# Designing an antibody Fv against a helix-turn-helix domain protein

The target is a helix-turn-helix domain protein from Rhodobacterales.

Target sequence: MFDTRLTQIELAARWRISHRTLEYWRSLGEGPRFIKIGRLVIYRMEDVVAFENRELSEIPADKAGD

Starting heavy and light chains, each numbered sequentially: VH: QVQLVQSGAEVKKPGSSVKVSCKASGGTSVLFSVSWVRQAPGQGLEWMGWIAVQDGKTNYAQKFQGRVIITADESSNTAYMELNSLKSEDTAVYYCAKRSRKLIRSSGRVILVDLDIWGQGTMVTVSS VL: DIVLTQTPLSLPVSLGDQASISCRSSQSVVDPDGDDLFHWYLQKPGQSPKLLIYKASNRASGVPDRFSGSGSGTDFTLKISRVEAEDLGVYFCSQLLGGARTTFGAGTKLELK

Here is the predicted structure of the unmutated complex.
Amino acid sequence: MFDTRLTQIELAARWRISHRTLEYWRSLGEGPRFIKIGRLVIYRMEDVVAFENRELSEIPADKAGD
Amino acid sequence: QVQLVQSGAEVKKPGSSVKVSCKASGGTSVLFSVSWVRQAPGQGLEWMGWIAVQDGKTNYAQKFQGRVIITADESSNTAYMELNSLKSEDTAVYYCAKRSRKLIRSSGRVILVDLDIWGQGTMVTVSS
Amino acid sequence: DIVLTQTPLSLPVSLGDQASISCRSSQSVVDPDGDDLFHWYLQKPGQSPKLLIYKASNRASGVPDRFSGSGSGTDFTLKISRVEAEDLGVYFCSQLLGGARTTFGAGTKLELK
């Protein structure tokens, strides 16, 4: 389904980070392509999925172990 | 397995300019942002500046403001650092570096890992 | 600007020793999610810097478990439980809170006595 769009808050929830962290990463030029409509930042699901497939590598745990 | 491959060593005269390239190759990763860091012989690491590749936004260290120009070409996956009005104290190895992202499987959380992929470095020697 | 102060600047060791390197930040480096945006790098002679520890305590891929990072906020420590020859080089701390700007400590040279 590639017609689905995510707001900044929805993408941050998907990635389990605060939306302020996502804003910060965007200011670093990091993350999927986005569309600005006025003050709103919108992500197309296809751009998010493409980014995830190309850029994310997985690790088991960051601190706590698993 | 992304690599950052930089252009070769250069010898320059005082007052001239140098332009170092940094190309991402291998794997499927593309440049989203690139940082430039230099290291004079026997010295520490000195951040010079950064570019967001998609929109061309830059930020430069105050020391280099007015002398450094960082650019990028998204279509060739290449960033460039140009340093003008070279002096002998600009003799250094110049590195490009990028960030990566990881998915933490245990929590489902995405994290940004700072400068974990570095180019091989480009030696720039400024001598009369 | 955030200033990172590393101590010591030179750390002579024998192989098998425990080594400890400190870095103090002039400001807290904690982000909105509570993560310390603080990292450790090793630069071996003739090589590019290599990330060892990210977000204060997480070992980068391929880094042996004899390396450990600790601390939070402003005070951070890197420990090597048993120094090996491949560990020799210069260690840098770094932070990334002030926008795109990464700053580095002055470095600690780990060298044989």

All structures and binding outcomes here are computed predictions, not measurements.

## The heavy-chain loops and light CDR1

The first design changes heavy Val30 to Ala and heavy Leu103 to Gly. The valine rests on target Arg54 and hydrogen-bonds through its backbone to Glu55; the leucine lies against target Glu58 and pairs its backbone with Ser57 and Ile59. In this variant, the predicted interaction is weakened, so the start remains the parent sequence. Both replacements only graze the target, and glycine's flexibility may undermine the strand-like pairing.

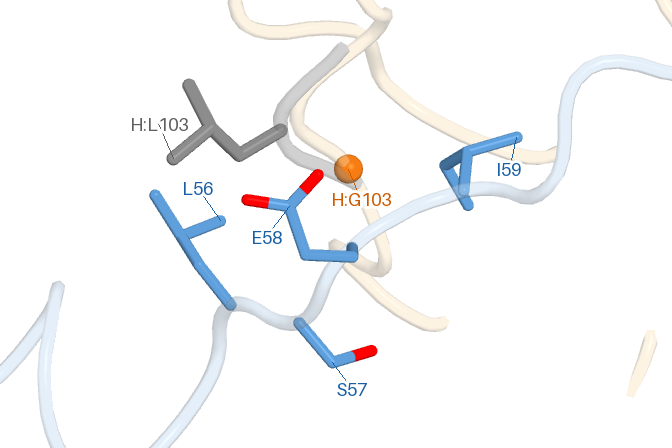
Heavy Leu103 (gray) to Gly (orange), with target Leu56, Ser57, Glu58 and Ile59 (blue). Here and below, any dashes link polar atoms that lie close in one sampled model; some don't hold up in repeat predictions, and the text doesn't count them.

Next, heavy Gly108 goes to Gln and heavy Arg109 to His. The glycine skims target Arg14, Trp15 and Arg16, and the arginine leans on target Arg16. With these changes, the antibody is predicted to end up binding far worse. No reliable pose emerges, so contacts cannot explain why, though the loop may need glycine to turn here.

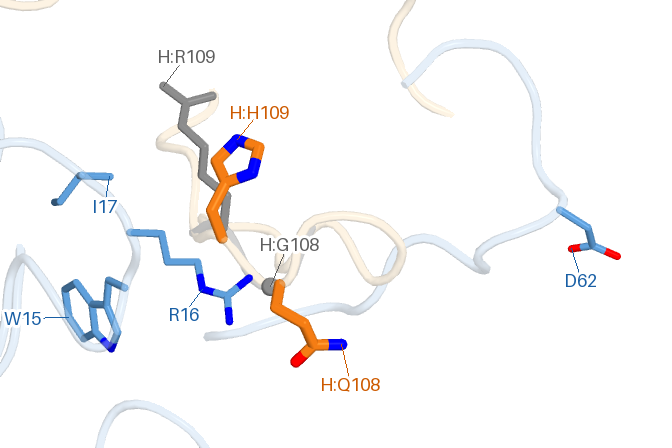
Heavy Gly108 to Gln and Arg109 to His, with target Trp15, Arg16 and Ile17.

Heavy Thr28 to Asn comes with light Asp33 to Asn. The threonine hydrogen-bonds to the target Arg54 backbone; the aspartate touches target Ile17 and bonds to Ser18 and Thr21. Together the changes make predicted binding weaker. Heavy Asn28 still touches target Arg54, and light Asn33 target Thr21, but the hydrogen bonds are gone, which probably explains the loss.

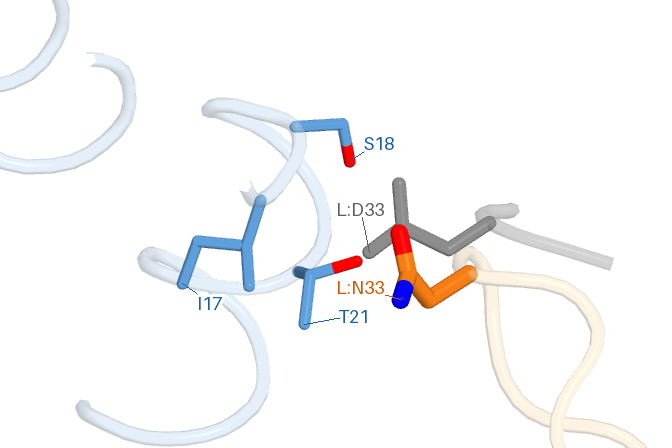
Light Asp33 to Asn, with target Ile17, Ser18 and Thr21.

## Heavy CDR1 and the target helix around Glu55

Heavy Phe32, lying against target Phe51 and Glu55, changes to Asn. Light Asn58, which touches target Asp62 and bonds to the Lys63 backbone, changes to Gln. The modelled complex is likely tighter, and this becomes the parent sequence. Both new residues make only glancing contacts, which offer no clear explanation.

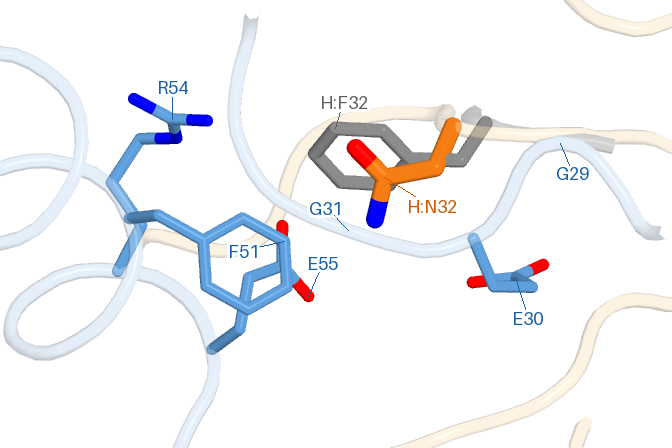
Heavy Phe32 to Asn, with target Glu30, Phe51 and Glu55.

Heavy Asn32, loosely placed near target Phe51 and Glu55, now goes to Tyr, while light Pro32, seated on target Arg20, Thr21 and Tyr24, goes to Val. Placed in the parent sequence, the pair shifts predicted binding very unfavorably. The tyrosine presses on target Phe51 and Glu55, and heavy Ser29 loses its bond to that glutamate; the valine keeps only target Arg20. Crowding by the ring or loss of the proline's fit could be responsible.

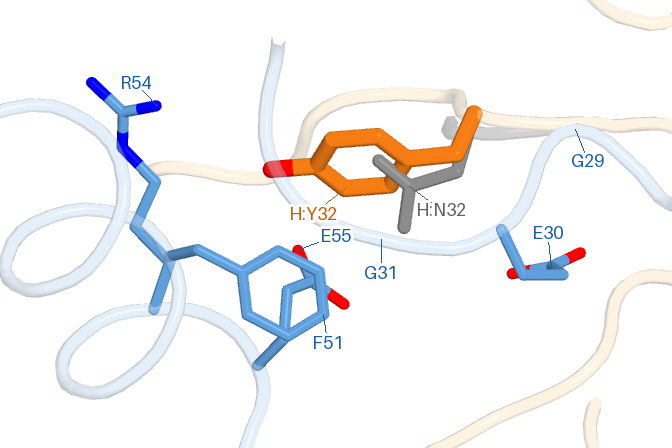
Heavy Asn32 to Tyr, with target Phe51, Arg54 and Glu55.

The next design pairs heavy Val30 to Glu with light Ala100 to Phe. The valine contacts target Arg54 and Glu55, and the alanine just reaches target Leu28. In this variant, the computed interaction is greatly weakened. The glutamate forms a salt bridge with target Arg54, but heavy Thr28 loses its bond there, and the phenylalanine finds little to touch. The ion pair may not repay the cost of shedding water, or the added ring may fit poorly.

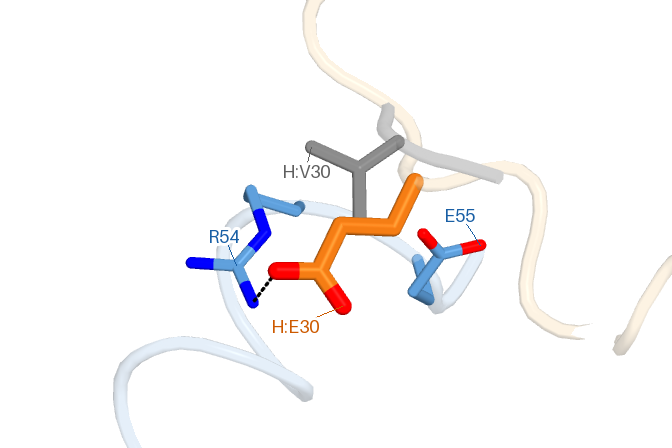
Heavy Val30 to Glu, with target Arg54 and Glu55.

Heavy Ser29, hydrogen-bonded to target Glu55, changes to Asp, and light Leu96, brushing target Tyr24 and Leu28, to Ile. The antibody is predicted to end up binding worse. The aspartate gains a backbone bond to target Arg54 but puts its negative charge beside Glu55, a likely source of repulsion. The isoleucine stays peripheral.

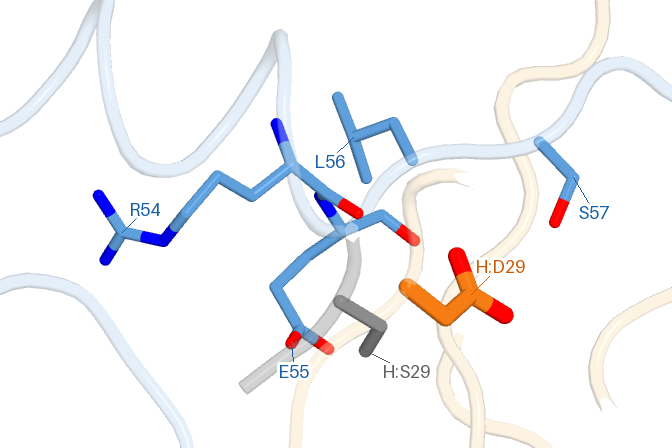
Heavy Ser29 to Asp, with target Arg54, Glu55 and Ser57.

## Around target Trp25, Glu30 and Phe51

Heavy Leu112 to Glu is tried with light Leu96 to Val. The former leucine covers target Trp25 and Glu30, while the latter skims target Tyr24 and Leu28. The changes make predicted binding much weaker. The glutamate hydrogen-bonds to target Trp25 but sits near Glu30, the valine has no stable contact, and the pose shifts. Replacing a nonpolar contact with neighboring negative charges is the likeliest cause.

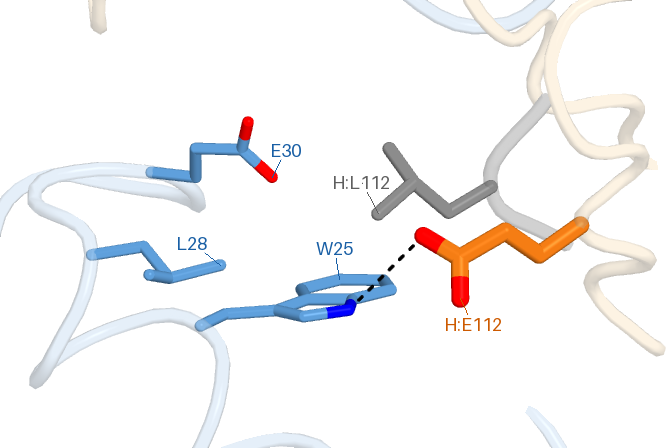
Heavy Leu112 to Glu, with target Trp25, Leu28 and Glu30.

Heavy Asn32, only loosely touching target Phe51, Glu55 and their neighbors, changes to His. Light Gln58, grazing target Asp62 and Ala64, returns to Asn. The modelled complex is likely tighter, and both changes carry forward. The histidine nestles against target Phe51 and hydrogen-bonds to Glu55, apparently combining a compact ring with a useful polar group. This parent sequence differs from the start only at heavy position 32, so the cumulative gain belongs to His replacing Phe.

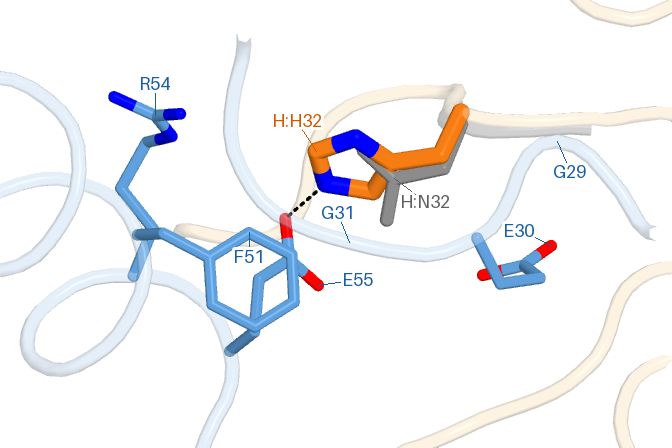
Heavy Asn32 to His, with target Glu30, Phe51 and Glu55.

Heavy Lys102, which bonds to target Ser57 and lies along Ile59, goes to Arg, while heavy Leu112, on target Trp25 and Glu30, goes to Asn. In the parent sequence, these shift expected binding sharply for the worse. The complex cannot be placed with confidence, so there are no contacts to interpret, but a short polar side chain is plausibly a poor partner for the tryptophan.

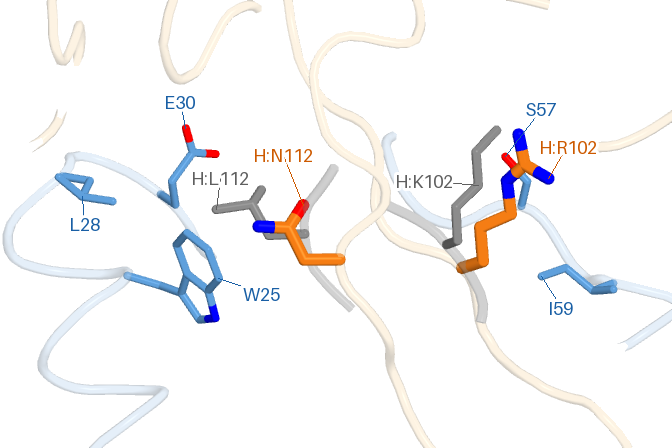
Heavy Lys102 to Arg and Leu112 to Asn, with target Trp25, Glu30, Ser57 and Ile59.

Light Asp31, against target Tyr24, changes to Glu, and light Ser57, which has no consistent partner, to Asn. In this variant, the predicted interaction is roughly preserved, and the parent sequence stays. The longer acid also reaches target Thr21 and hydrogen-bonds to Trp25, while the asparagine remains unengaged. The extra contacts bring no evident gain.

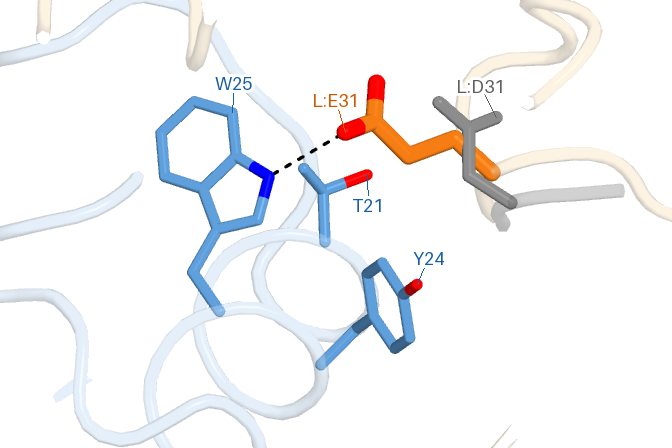
Light Asp31 to Glu, with target Thr21, Tyr24 and Trp25.

Heavy His32 to Asn comes with heavy Val110 to Ile. The histidine engages target Phe51 and Glu55; the valine sits among target Trp15, Trp25 and Leu56, pairing backbones with Trp15. The antibody is predicted to end up binding far worse. The asparagine bonds to target Arg54 and Glu55 but gives up the ring's packing; the isoleucine reaches target Ile59 but loses the backbone pairing. Either loss could contribute.

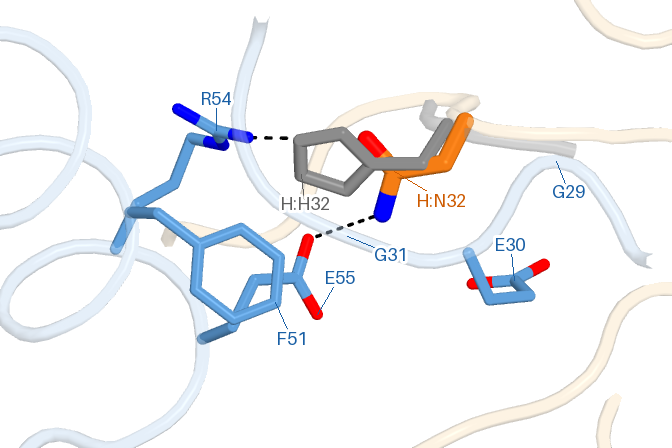
Heavy His32 to Asn, with target Phe51, Arg54 and Glu55.

## Heavy CDR3 and its surroundings

Heavy Arg101 changes to Tyr and heavy Asp116 to Glu. The arginine touches target Trp25, Phe51, Glu55 and Leu56 and bonds to the Glu30 backbone; the aspartate has no regular target contact. The changes make predicted binding stronger, and both enter the parent sequence. The tyrosine packs against target Glu30, Phe51 and Glu55, hydrogen-bonds to Glu30 and the Gly31 backbone, and pairs its backbone with Ser57. That network may explain the gain, though heavy Glu116, still unengaged, could act indirectly.

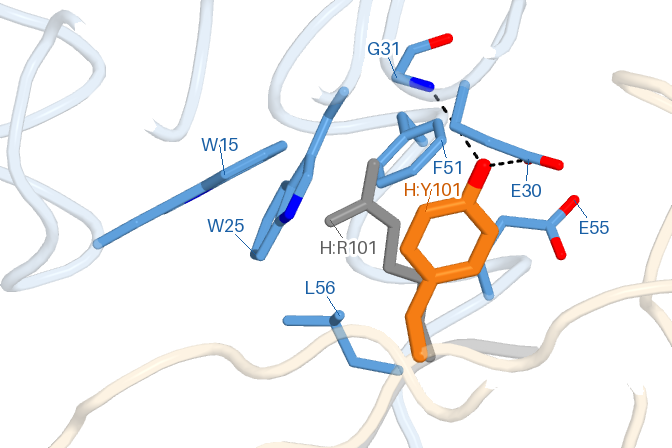
Heavy Arg101 to Tyr, with target Trp25, Glu30, Gly31, Phe51 and Glu55.

Heavy Ser107, whose backbone bonds to target Arg16, goes to Thr, and heavy Leu112, spanning target Trp25 and Glu30, to Val. The modelled complex is likely looser than with the parent sequence. The threonine keeps the bond, but the valine retains only target Trp25, suggesting that reach matters here as well as hydrophobicity.

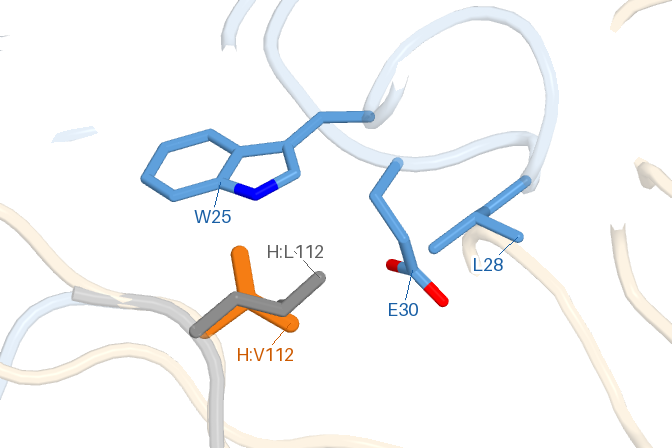
Heavy Leu112 to Val, with target Trp25, Leu28 and Glu30.

Heavy Tyr101, set among target Glu30, Gly31, Phe51, Glu55 and Ser57, changes to Gln, and heavy Arg109, on target Arg16, to Lys. Placed in the parent sequence, they leave predicted binding about where it was, and neither is kept. The glutamine touches target Trp25 and Phe51 and retains the bond to Gly31; the lysine touches target Arg16 and Ile17. A neutral side chain reaching the target Gly31 backbone may matter more than an aromatic ring.

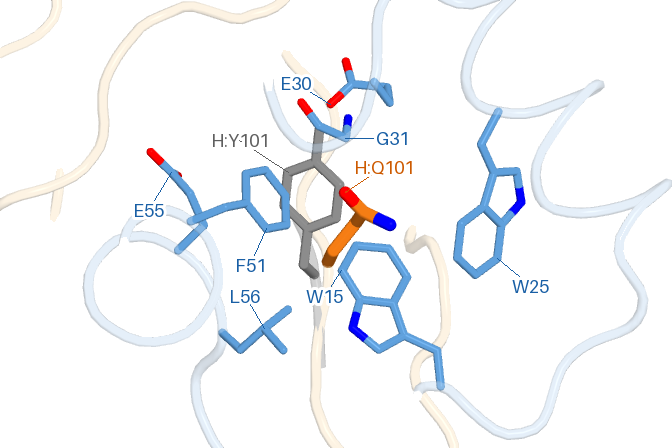
Heavy Tyr101 to Gln, with target Trp25, Gly31 and Phe51.

Heavy Ser29, bonded to target Glu55, goes to Leu, and the unengaged light Ser57 to Arg. In this variant, the computed interaction is largely preserved, and the parent sequence stands. The leucine makes no lasting contact, and heavy Thr28 and Val30 release target Arg54. New contacts may compensate: the arginine meets target Lys63, and heavy Leu31 engages target Gly31 and Phe51.

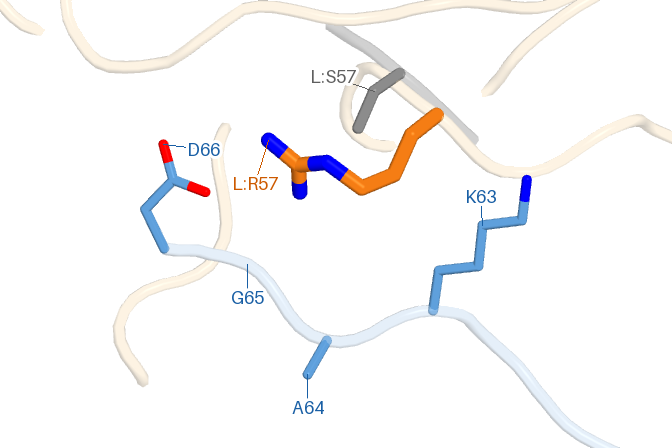
Light Ser57 to Arg, with target Lys63 through Asp66.

Heavy Trp50 to Tyr is paired with heavy Leu103 to Gly. The tryptophan covers target Leu28 and bonds to its backbone; the leucine touches target Leu56 and Glu58 and pairs with Ser57 and Ile59. The antibody is predicted to end up binding worse. The tyrosine keeps the packing without the bond, and the glycine holds only target Ser57. Both designs with this glycine lose backbone pairing, although neither tests it alone.

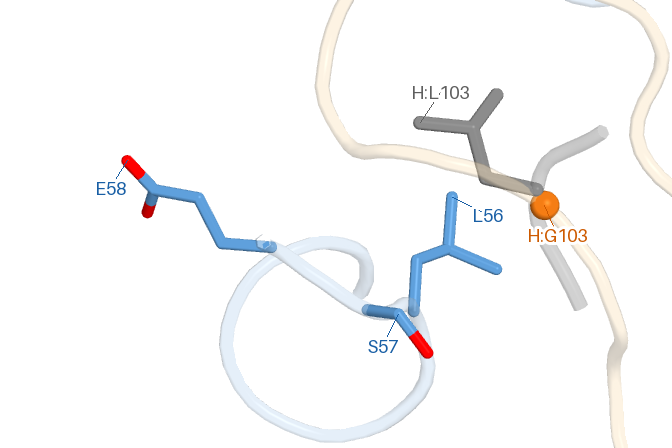
Heavy Leu103 to Gly, with target Leu56, Ser57 and Glu58.

## What the target wants from a binder

The best design carries heavy Phe32 to His, Arg101 to Tyr and Asp116 to Glu. It is predicted to bind far better than the start, with a confidently modelled interface.

Its sequence: VH: QVQLVQSGAEVKKPGSSVKVSCKASGGTSVLHSVSWVRQAPGQGLEWMGWIAVQDGKTNYAQKFQGRVIITADESSNTAYMELNSLKSEDTAVYYCAKRSYKLIRSSGRVILVDLEIWGQGTMVTVSS VL: DIVLTQTPLSLPVSLGDQASISCRSSQSVVDPDGDDLFHWYLQKPGQSPKLLIYKASNRASGVPDRFSGSGSGTDFTLKISRVEAEDLGVYFCSQLLGGARTTFGAGTKLELK

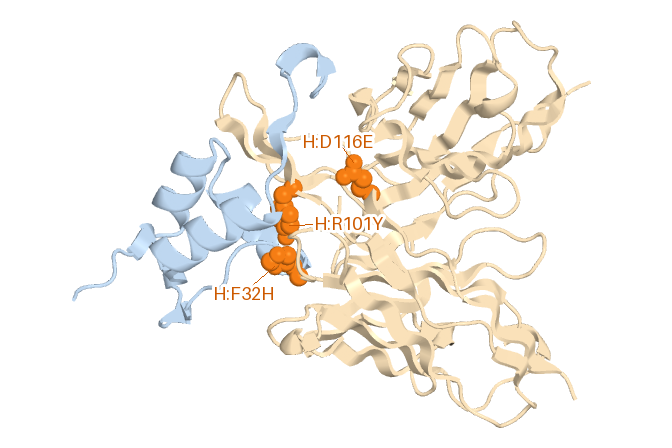
The final complex, with the target pale blue, the antibody pale orange and side chains differing from the start as orange spheres.

The predictions favor side chains that both pack and hydrogen-bond at the patch formed by target Glu30, Gly31, Phe51 and Glu55. Histidine at heavy 32 has the clearest support. Tyrosine suits heavy 101, with glutamine a possible alternative.

They also favor a heavy CDR3 that keeps its backbone pairing and close nonpolar fit: heavy Leu103 along target Ser57 to Ile59, heavy Val110 at target Trp15, and heavy Leu112 over target Trp25. Around these, heavy Thr28, heavy Trp50 and light Asp33 supply hydrogen bonds, and light Pro32 fits against the target helix at Tyr24.

Because the changes come in pairs, the cautions are inferences. The predictions disfavor acids at heavy 29 and 112, beside target glutamates, as well as shorter side chains at heavy 103 and 112, six-membered rings at heavy 32, and replacing heavy Val30 or Gly108. A new salt bridge or hydrogen bond is not by itself enough to improve predicted binding.